Researcher: The target is bacteriophage lambda head decoration protein D, from Chromatiaceae: MTIHVSQTSDAYAPQELVHGNTHMLLAEKVTVASGQTLTAGAILGKGAASKYYTASLNDLAGDPVADGRDDPVGILAHDVDASTADQSALMYTRGDFIEGACAADSSLNAATVKAALRALNIYLIAAE

The starting minibinder is: YHPRPMSEEQRRQVEAMIEVMAENLGSKNKEQLRQVARVMLESMAAQISPEEVQEAMRRFEEVFRAQ

Structure prediction before any mutation:
Amino acid sequence: MTIHVSQTSDAYAPQELVHGNTHMLLAEKVTVASGQTLTAGAILGKGAASKYYTASLNDLAGDPVADGRDDPVGILAHDVDASTADQSALMYTRGDFIEGACAADSSLNAATVKAALRALNIYLIAAE
Amino acid sequence: YHPRPMSEEQRRQVEAMIEVMAENLGSKNKEQLRQVARVMLESMAAQISPEEVQEAMRRFEEVFRAQ
Repeated sequence: MTIHVSQTSDAYAPQELVHGNTHMLLAEKVTVASGQTLTAGAILGKGAASKYYTASLNDLAGDPVADGRDDPVGILAHDVDASTADQSALMYTRGDFIEGACAADSSLNAATVKAALRALNIYLIAAE
Repeated sequence: YHPRPMSEEQRRQVEAMIEVMAENLGSKNKEQLRQVARVMLESMAAQISPEEVQEAMRRFEEVFRAQ
């Protein structure tokens, strides 16, 4: 890939998550709680014991939970198989991301999630 | 010549990437992690010296080679 041909915009490939220019990306290491199999682009919330979950009103059993995981705080940067154990992962905390590549749990309103992320300098942008 | 050093934030970014890569040795997401590391380094590359970029690249490759 050449940098000149907007080949960071080869980022338009469906599997790519980052939208456009990468100059403003930040990420941090997080622990993804066991019981989850997540893909890059999962919108995450911080739950009990400072472990991360797909952002949701509900716990993994489907019951309402009030541990803070419903407050979206980042975008999972890569696939994580935490089905049987906690896993370390990278979560983006700032940047522009392809809106169609990101998702939180369906219990959350998509427009509310997008607005909460915007307040954290995480911008969901329609694909170019 | 003294290269432009990484800021503390940038250094933390590189260390976080190294840690996650090392903790995911042998996982199916190895190529995704390489791509994430390259994207993050590109994000900071305009702000630090070429020498710092090359050293971070070297560290990433060492972790992946150990897999």

How does it sit?

Modeller: All structures and binding effects here are computed predictions, not measurements. The binder's first helix lies across target strands, with Met17 and Val20 against target Leu90, and Glu19 and Glu23 forming salt bridges to target Lys29. Binder Gln13 and Asn24 hydrogen-bond to the strands' backbone. The following loop and second helix meet target His78 and Asp79, while binder Met40 rests against target Leu25, Leu26, Ala27 and Tyr92.

Researcher: What does Q32A+L33I do?

Modeller: It comes out ahead in the prediction and becomes the working design. In the second helix, Ala32 gives up glutamine's hydrogen bonds to target Asp79 and only grazes His78, which binder Ile33 contacts as leucine did. Binder Val36 gains target Tyr92, but the contacts don't clearly explain the improvement.

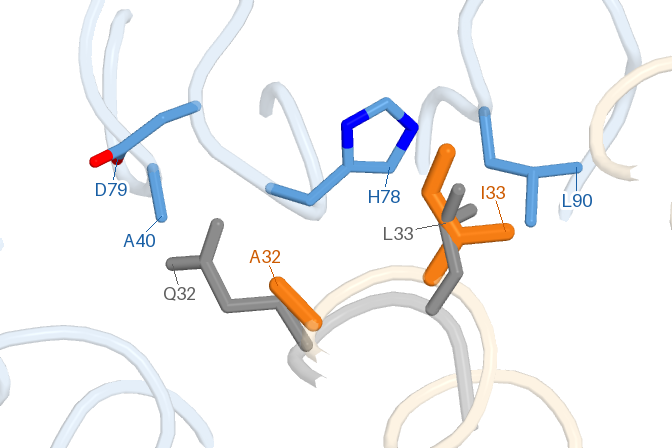
Q32A+L33I near target His78 and Asp79, with old side chains gray, new ones orange and target residues blue. Only one of the repeated predictions is pictured each time, with dashes for its possible hydrogen bonds; the text follows the consensus of the predictions, so the two can differ.

Researcher: And M17R+A32L on top of that?

Modeller: It is expected to hurt badly. The model cannot place the binder reliably, so new contacts are unknown. Arginine brings charge where methionine met the hydrophobic target Leu90, and leucine may crowd target His78.

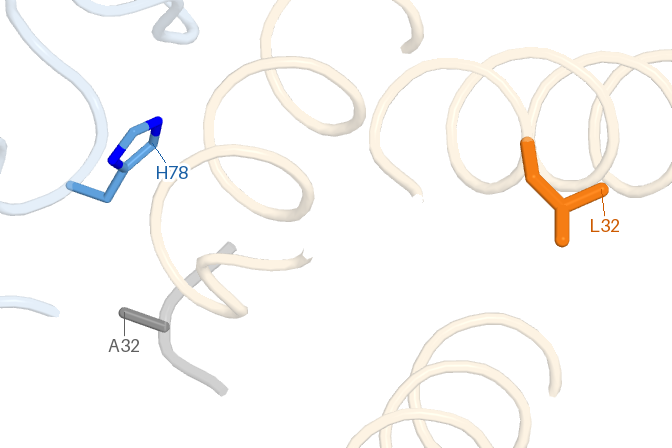
A32L laid onto the earlier pose, beside target His78.

Researcher: What about E19F+A32T+V39E+M40Q?

Modeller: That falls far behind in the prediction, with no dependable placement. It removes the Glu19 salt bridge to target Lys29 and puts polar groups where binder Val39 and Met40 covered target Thr22 and Leu25. Either could be costly.

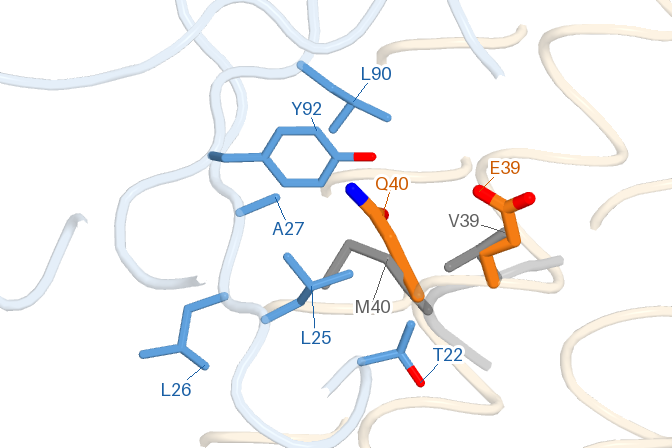
V39E+M40Q laid onto the earlier pose, near target Thr22, Leu25 and Tyr92.

Researcher: How does E9I+E23K+N29G+A32L fare?

Modeller: It is much less likely to bind, by the model, and its position is uncertain. Binder Lys23 would face target Lys29, plausibly turning attraction into repulsion. Glycine may also loosen the binder loop that bonded to target Asp79.

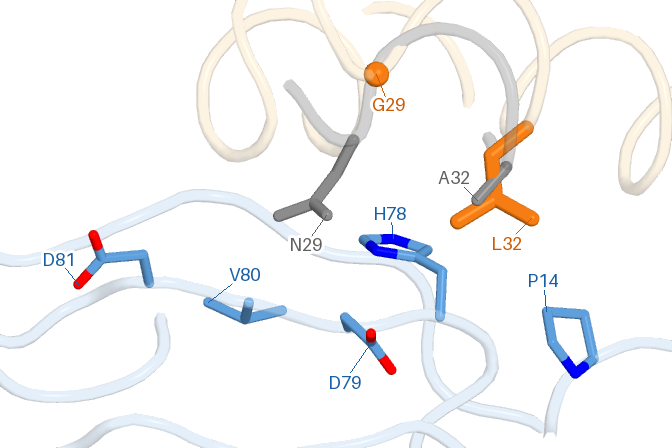
N29G+A32L laid onto the earlier pose, near target His78 and Asp79.

Researcher: And E9V+Q13V+N24Q+I33Q?

Modeller: It is predicted to be strongly deleterious, with no trustworthy arrangement. Valine cannot make Gln13's side-chain hydrogen bond to the backbone of target Ala27, and the longer Gln24 may misalign bonds to target Gln87 and Ser88.

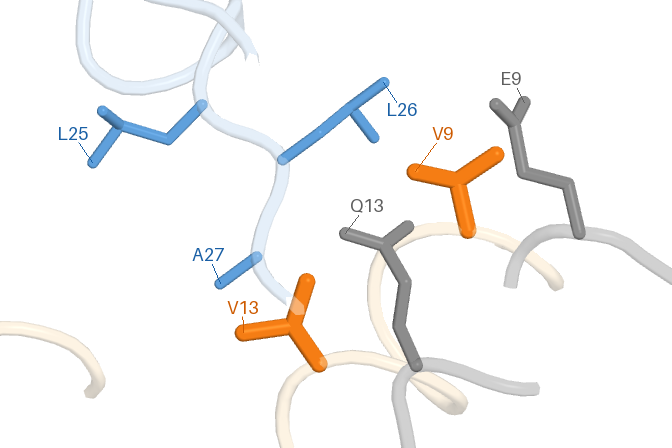
E9V+Q13V beside target Leu25, Leu26 and Ala27.

Researcher: What happens with A16E+M17H+E23K+A32S?

Modeller: The prediction puts it far behind and settles on no clear pose. Like charges may be responsible: binder Glu16 would neighbor target Glu28, and binder Lys23 target Lys29. Histidine also offers target Leu90 a more polar partner.

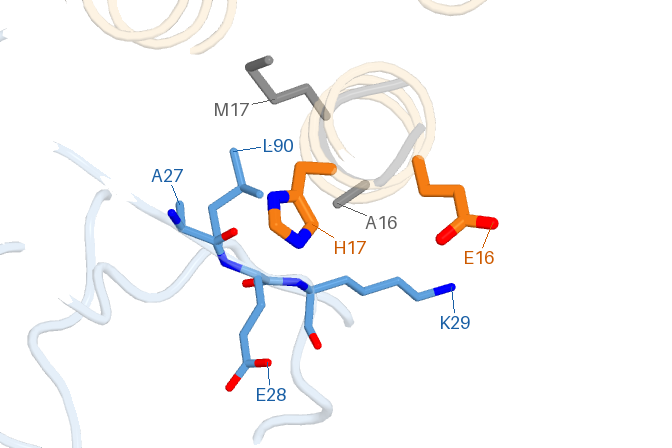
A16E+M17H laid onto the earlier pose, near target Glu28, Lys29 and Leu90.

Researcher: What about E19P+V36L?

Modeller: This pair is expected to hurt greatly, and the docking is unreliable. Proline removes a salt bridge to target Lys29 and, lacking a backbone amide hydrogen, probably disrupts the first helix. Leucine may also fit poorly by target Ala77 and Tyr92.

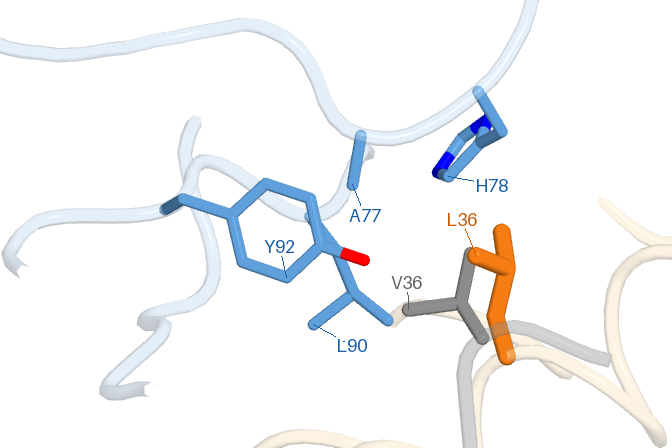
V36L laid onto the earlier pose, near target Ala77 and Tyr92.

Researcher: And E9I+Q13L+V20F+M40I?

Modeller: It comes out far behind in the prediction. Binder Phe20 keeps valine's partners and adds target Ser88, but binder Met17 loses target Leu90 and binder Glu19 loses its salt bridge, perhaps because the ring wedges the helix away. Leu13 also forfeits the hydrogen bond to target Ala27.

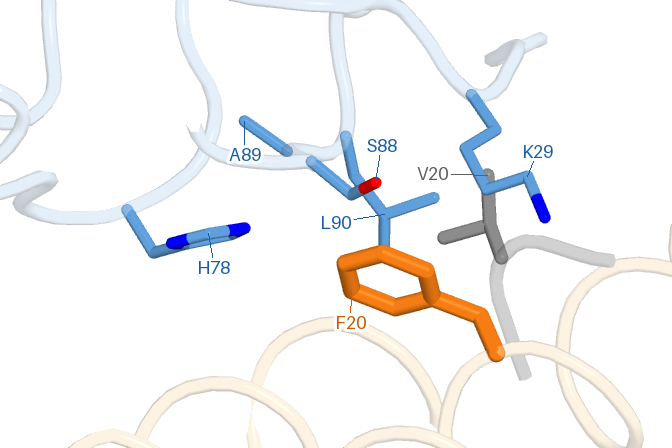
V20F among target Lys29, Ser88, Ala89 and Leu90.

Researcher: How about E9V+V36I+M40H+S43T?

Modeller: That is predicted to be deleterious. Binder His40 retains only target Leu25 among methionine's partners, and Ile36 trades target Tyr92 for His78. Binder Thr43 loses serine's bond to target Thr22, while Val9 just brushes target Leu26. These losses may add up.

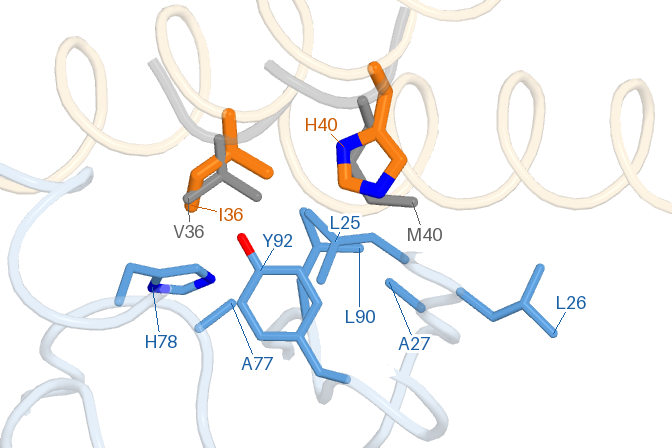
V36I+M40H near target Leu25, Ala77, His78 and Tyr92.

Researcher: What does Q13L+M17V do?

Modeller: Binding becomes less likely, by the model. Val17 still reaches target Leu90, but Leu13 loses target Leu26 and touches Ala27 without a hydrogen bond. That exposed backbone probably prefers a polar partner, though neither mutation is isolated.

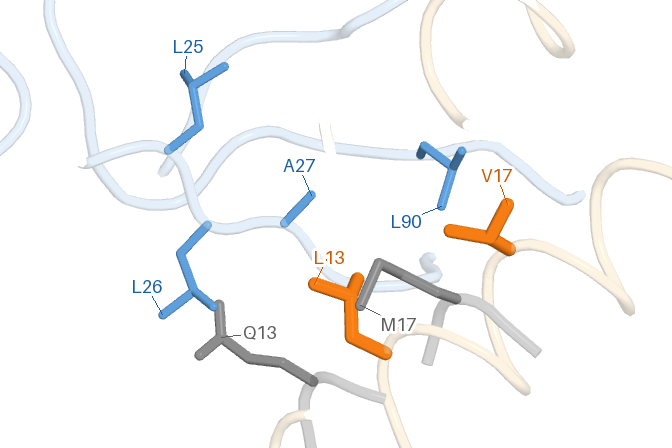
Q13L+M17V near target Leu26, Ala27 and Leu90.

Researcher: And E23D+N29H+E31R+M40I?

Modeller: This set is predicted to be beneficial, giving a new working design. Binder Asp23 keeps the links to target Lys29 and Ser88 and adds a backbone hydrogen bond with Gln87, so the shorter acid may let the helix sit closer. Binder His29 gives up a hydrogen bond and lies against target Asp79 and Val80. Binder Ile40 makes only light contact, and Arg31 nothing steady. No single mutation can take the credit.

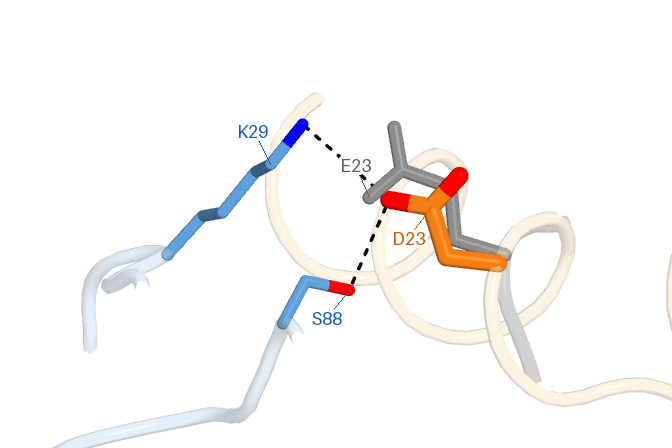
E23D beside target Lys29 and Ser88.

Researcher: From there, what about H29T+V36I?

Modeller: It is expected to hurt. The smaller Thr29 loses target Val80, while Ile36 exchanges target Tyr12 for Pro14 and His78. Binder Asp23 and Asn24 both lose their bonds to target Gln87, suggesting that changes here disturb the first helix too.

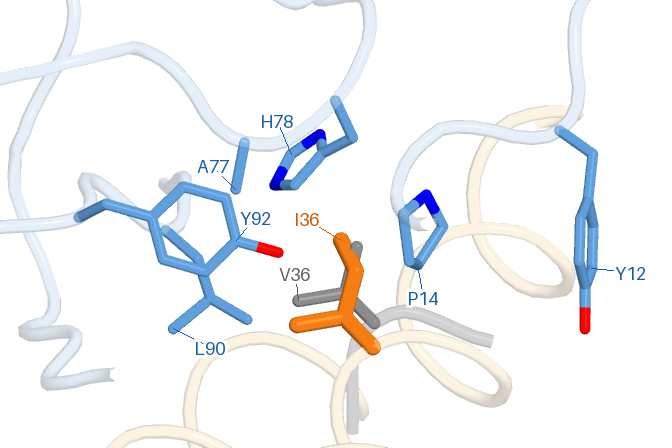
V36I among target Tyr12, Pro14, Ala77, His78 and Tyr92.

Researcher: How does A16K+D23S+N24F+Q35V fare?

Modeller: It lands far behind in the prediction, and the binder shifts. Ser23 has only a hydrogen bond to target Lys29, Phe24 replaces asparagine's hydrogen bonds with packing, and Lys16 has no stable partner. Binder Val35 reaches target Pro14 and binder Lys28 gains a salt bridge to target Asp81, apparently without compensating.

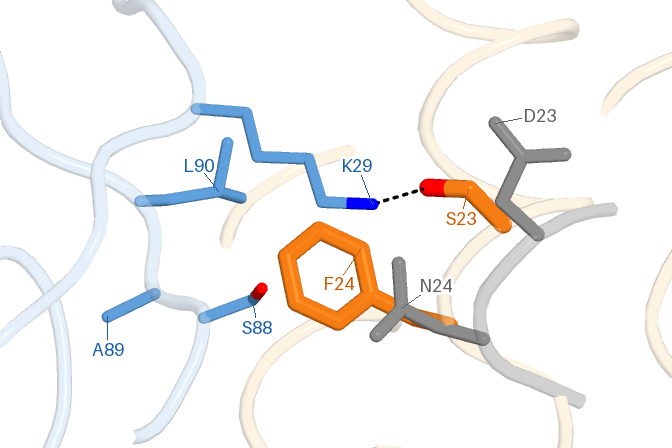
D23S+N24F near target Lys29, Ser88 and Leu90, with the old binder laid onto the new pose.

Researcher: And D23N+N24R?

Modeller: The model makes binding much less likely and gives no reliable placement. Neutralizing the acid and adding a long, positive side chain near target Lys29 probably dismantles the polar network with target Gln87 and Ser88.

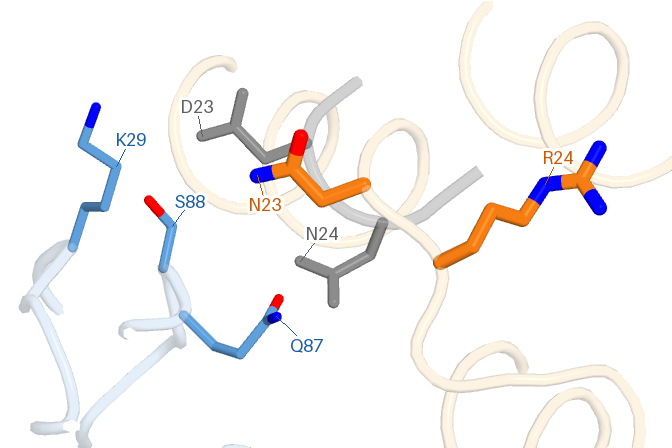
D23N+N24R beside target Lys29, Gln87 and Ser88.

Researcher: What about D23E+H29N+A32Q+I33L?

Modeller: Restoring these starting residues is predicted to be deleterious. Binder Asn29 and Gln32 regain hydrogen bonds to the target's His78 and Asp79 loop, but contacts with target Val80, Tyr12 and Gln87 disappear. Polar bonds to that loop seem worth less than the fit they replace.

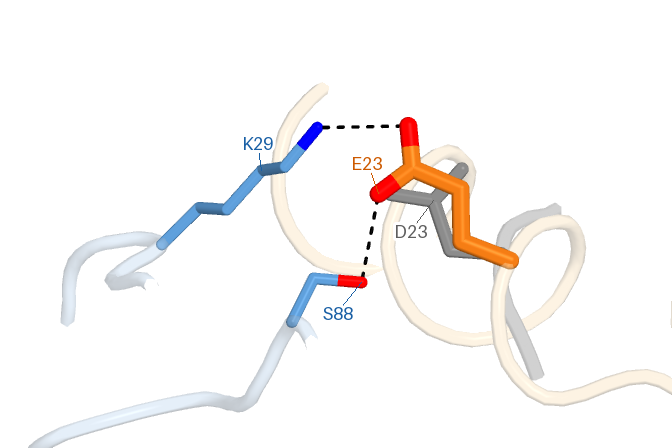
D23E beside target Lys29 and Ser88.

Researcher: What happens with A16Q+N24K+V36H+I40P?

Modeller: It is expected to hurt severely, leaving the pose unresolved. Proline likely distorts the second helix, histidine puts a polar ring in valine's place by target Ala77 and Tyr92, and lysine is unlikely to reproduce binder Asn24's hydrogen bonds.

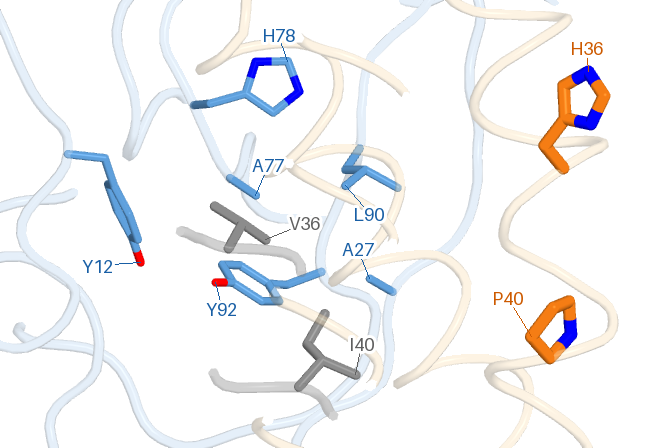
V36H+I40P laid onto the earlier pose, near target Ala27, Ala77 and Tyr92.

Researcher: And E9Y+V20M+N24Y+Q47L?

Modeller: That trails far behind in the prediction, with no credible docking. Larger residues at binder positions 20 and 24 may crowd the target strand around Ser88, and leucine cannot keep Gln47's hydrogen bond to the backbone of target His23.

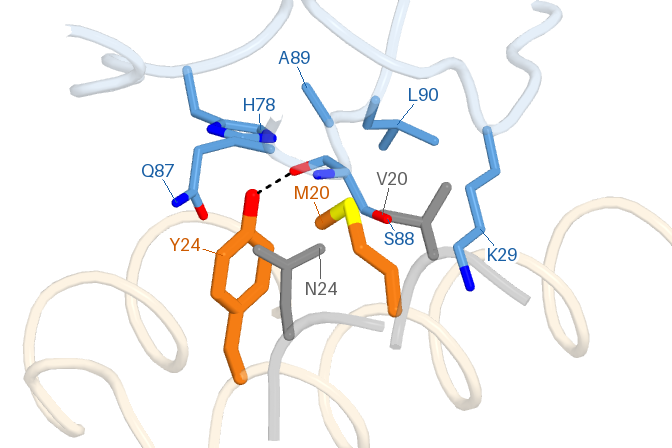
V20M+N24Y near target Lys29, Gln87, Ser88 and Leu90.

Researcher: How about V39L+Q54R?

Modeller: It is predicted to be neutral, so the working design stays. Leu39 keeps target Pro14 and Thr22 and adds Leu25, to no evident benefit. Position 54, on the binder's third helix, has no lasting target contact with either residue.

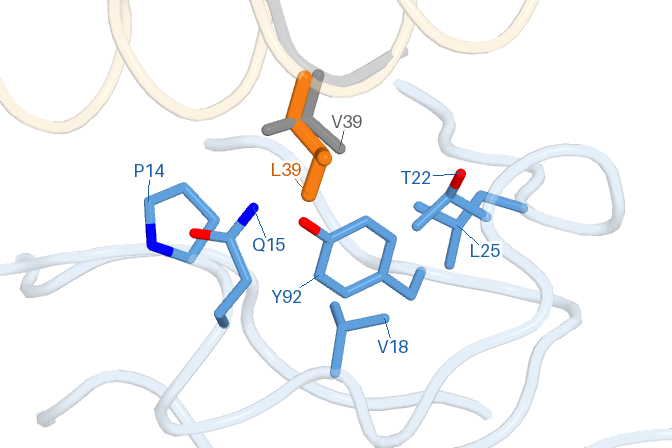
V39L near target Pro14, Thr22 and Leu25.

Researcher: And N24Y+V36P?

Modeller: This design is far less likely to bind, by the model. Tyr24 keeps the bond to the backbone of target Ser88 but loses the one to Gln87. Binder Pro36 loses target Tyr12 and Tyr92 and may kink the second helix.

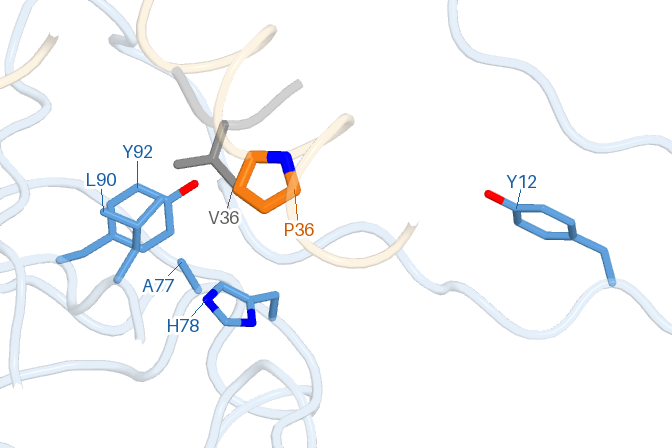
V36P near target Tyr12, Ala77, His78 and Tyr92.

Researcher: Which design is best overall?

Modeller: The one carrying E23D+N29H+E31R+Q32A+L33I+M40I. It comes out far ahead of the start in the prediction, with a confidently modelled interface. Its sequence is: YHPRPMSEEQRRQVEAMIEVMADNLGSKHKRAIRQVARVILESMAAQISPEEVQEAMRRFEEVFRAQ

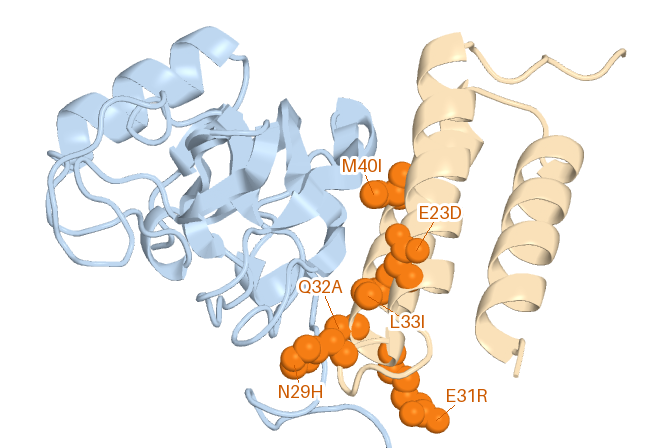
The final complex, with the target pale blue, the binder pale orange and side chains that differ from the start as orange spheres.

Researcher: What does this target want from a binder?

Modeller: The mutations come in groups, so individual preferences are inferences. On the first helix, the predictions favor a hydrophobic center with polar anchors on either side. Binder Met17 and a compact Val20 cover target Leu90, and acids at binder positions 19 and 23 pair with target Lys29. Binder Gln13 bonds to target Ala27, and binder Asn24 to target Gln87 and Ser88.

Along the loop and second helix, they favor close packing: binder His29 against target Asp79 and Val80, a small Ala32 by target Tyr12, Ile33 on target His78, and Val36 among target Tyr12, Ala77 and Tyr92. Binder positions 39 and 40 tolerate some aliphatic alternatives, while Ser43 and Gln47 bond to the backbone of target Thr22 and His23.

The predictions disfavor positive charge near target Lys29, bulky residues at binder positions 20 and 24, polar replacements on hydrophobic patches, loss of the Gln13 hydrogen bond, and proline within either contacting helix.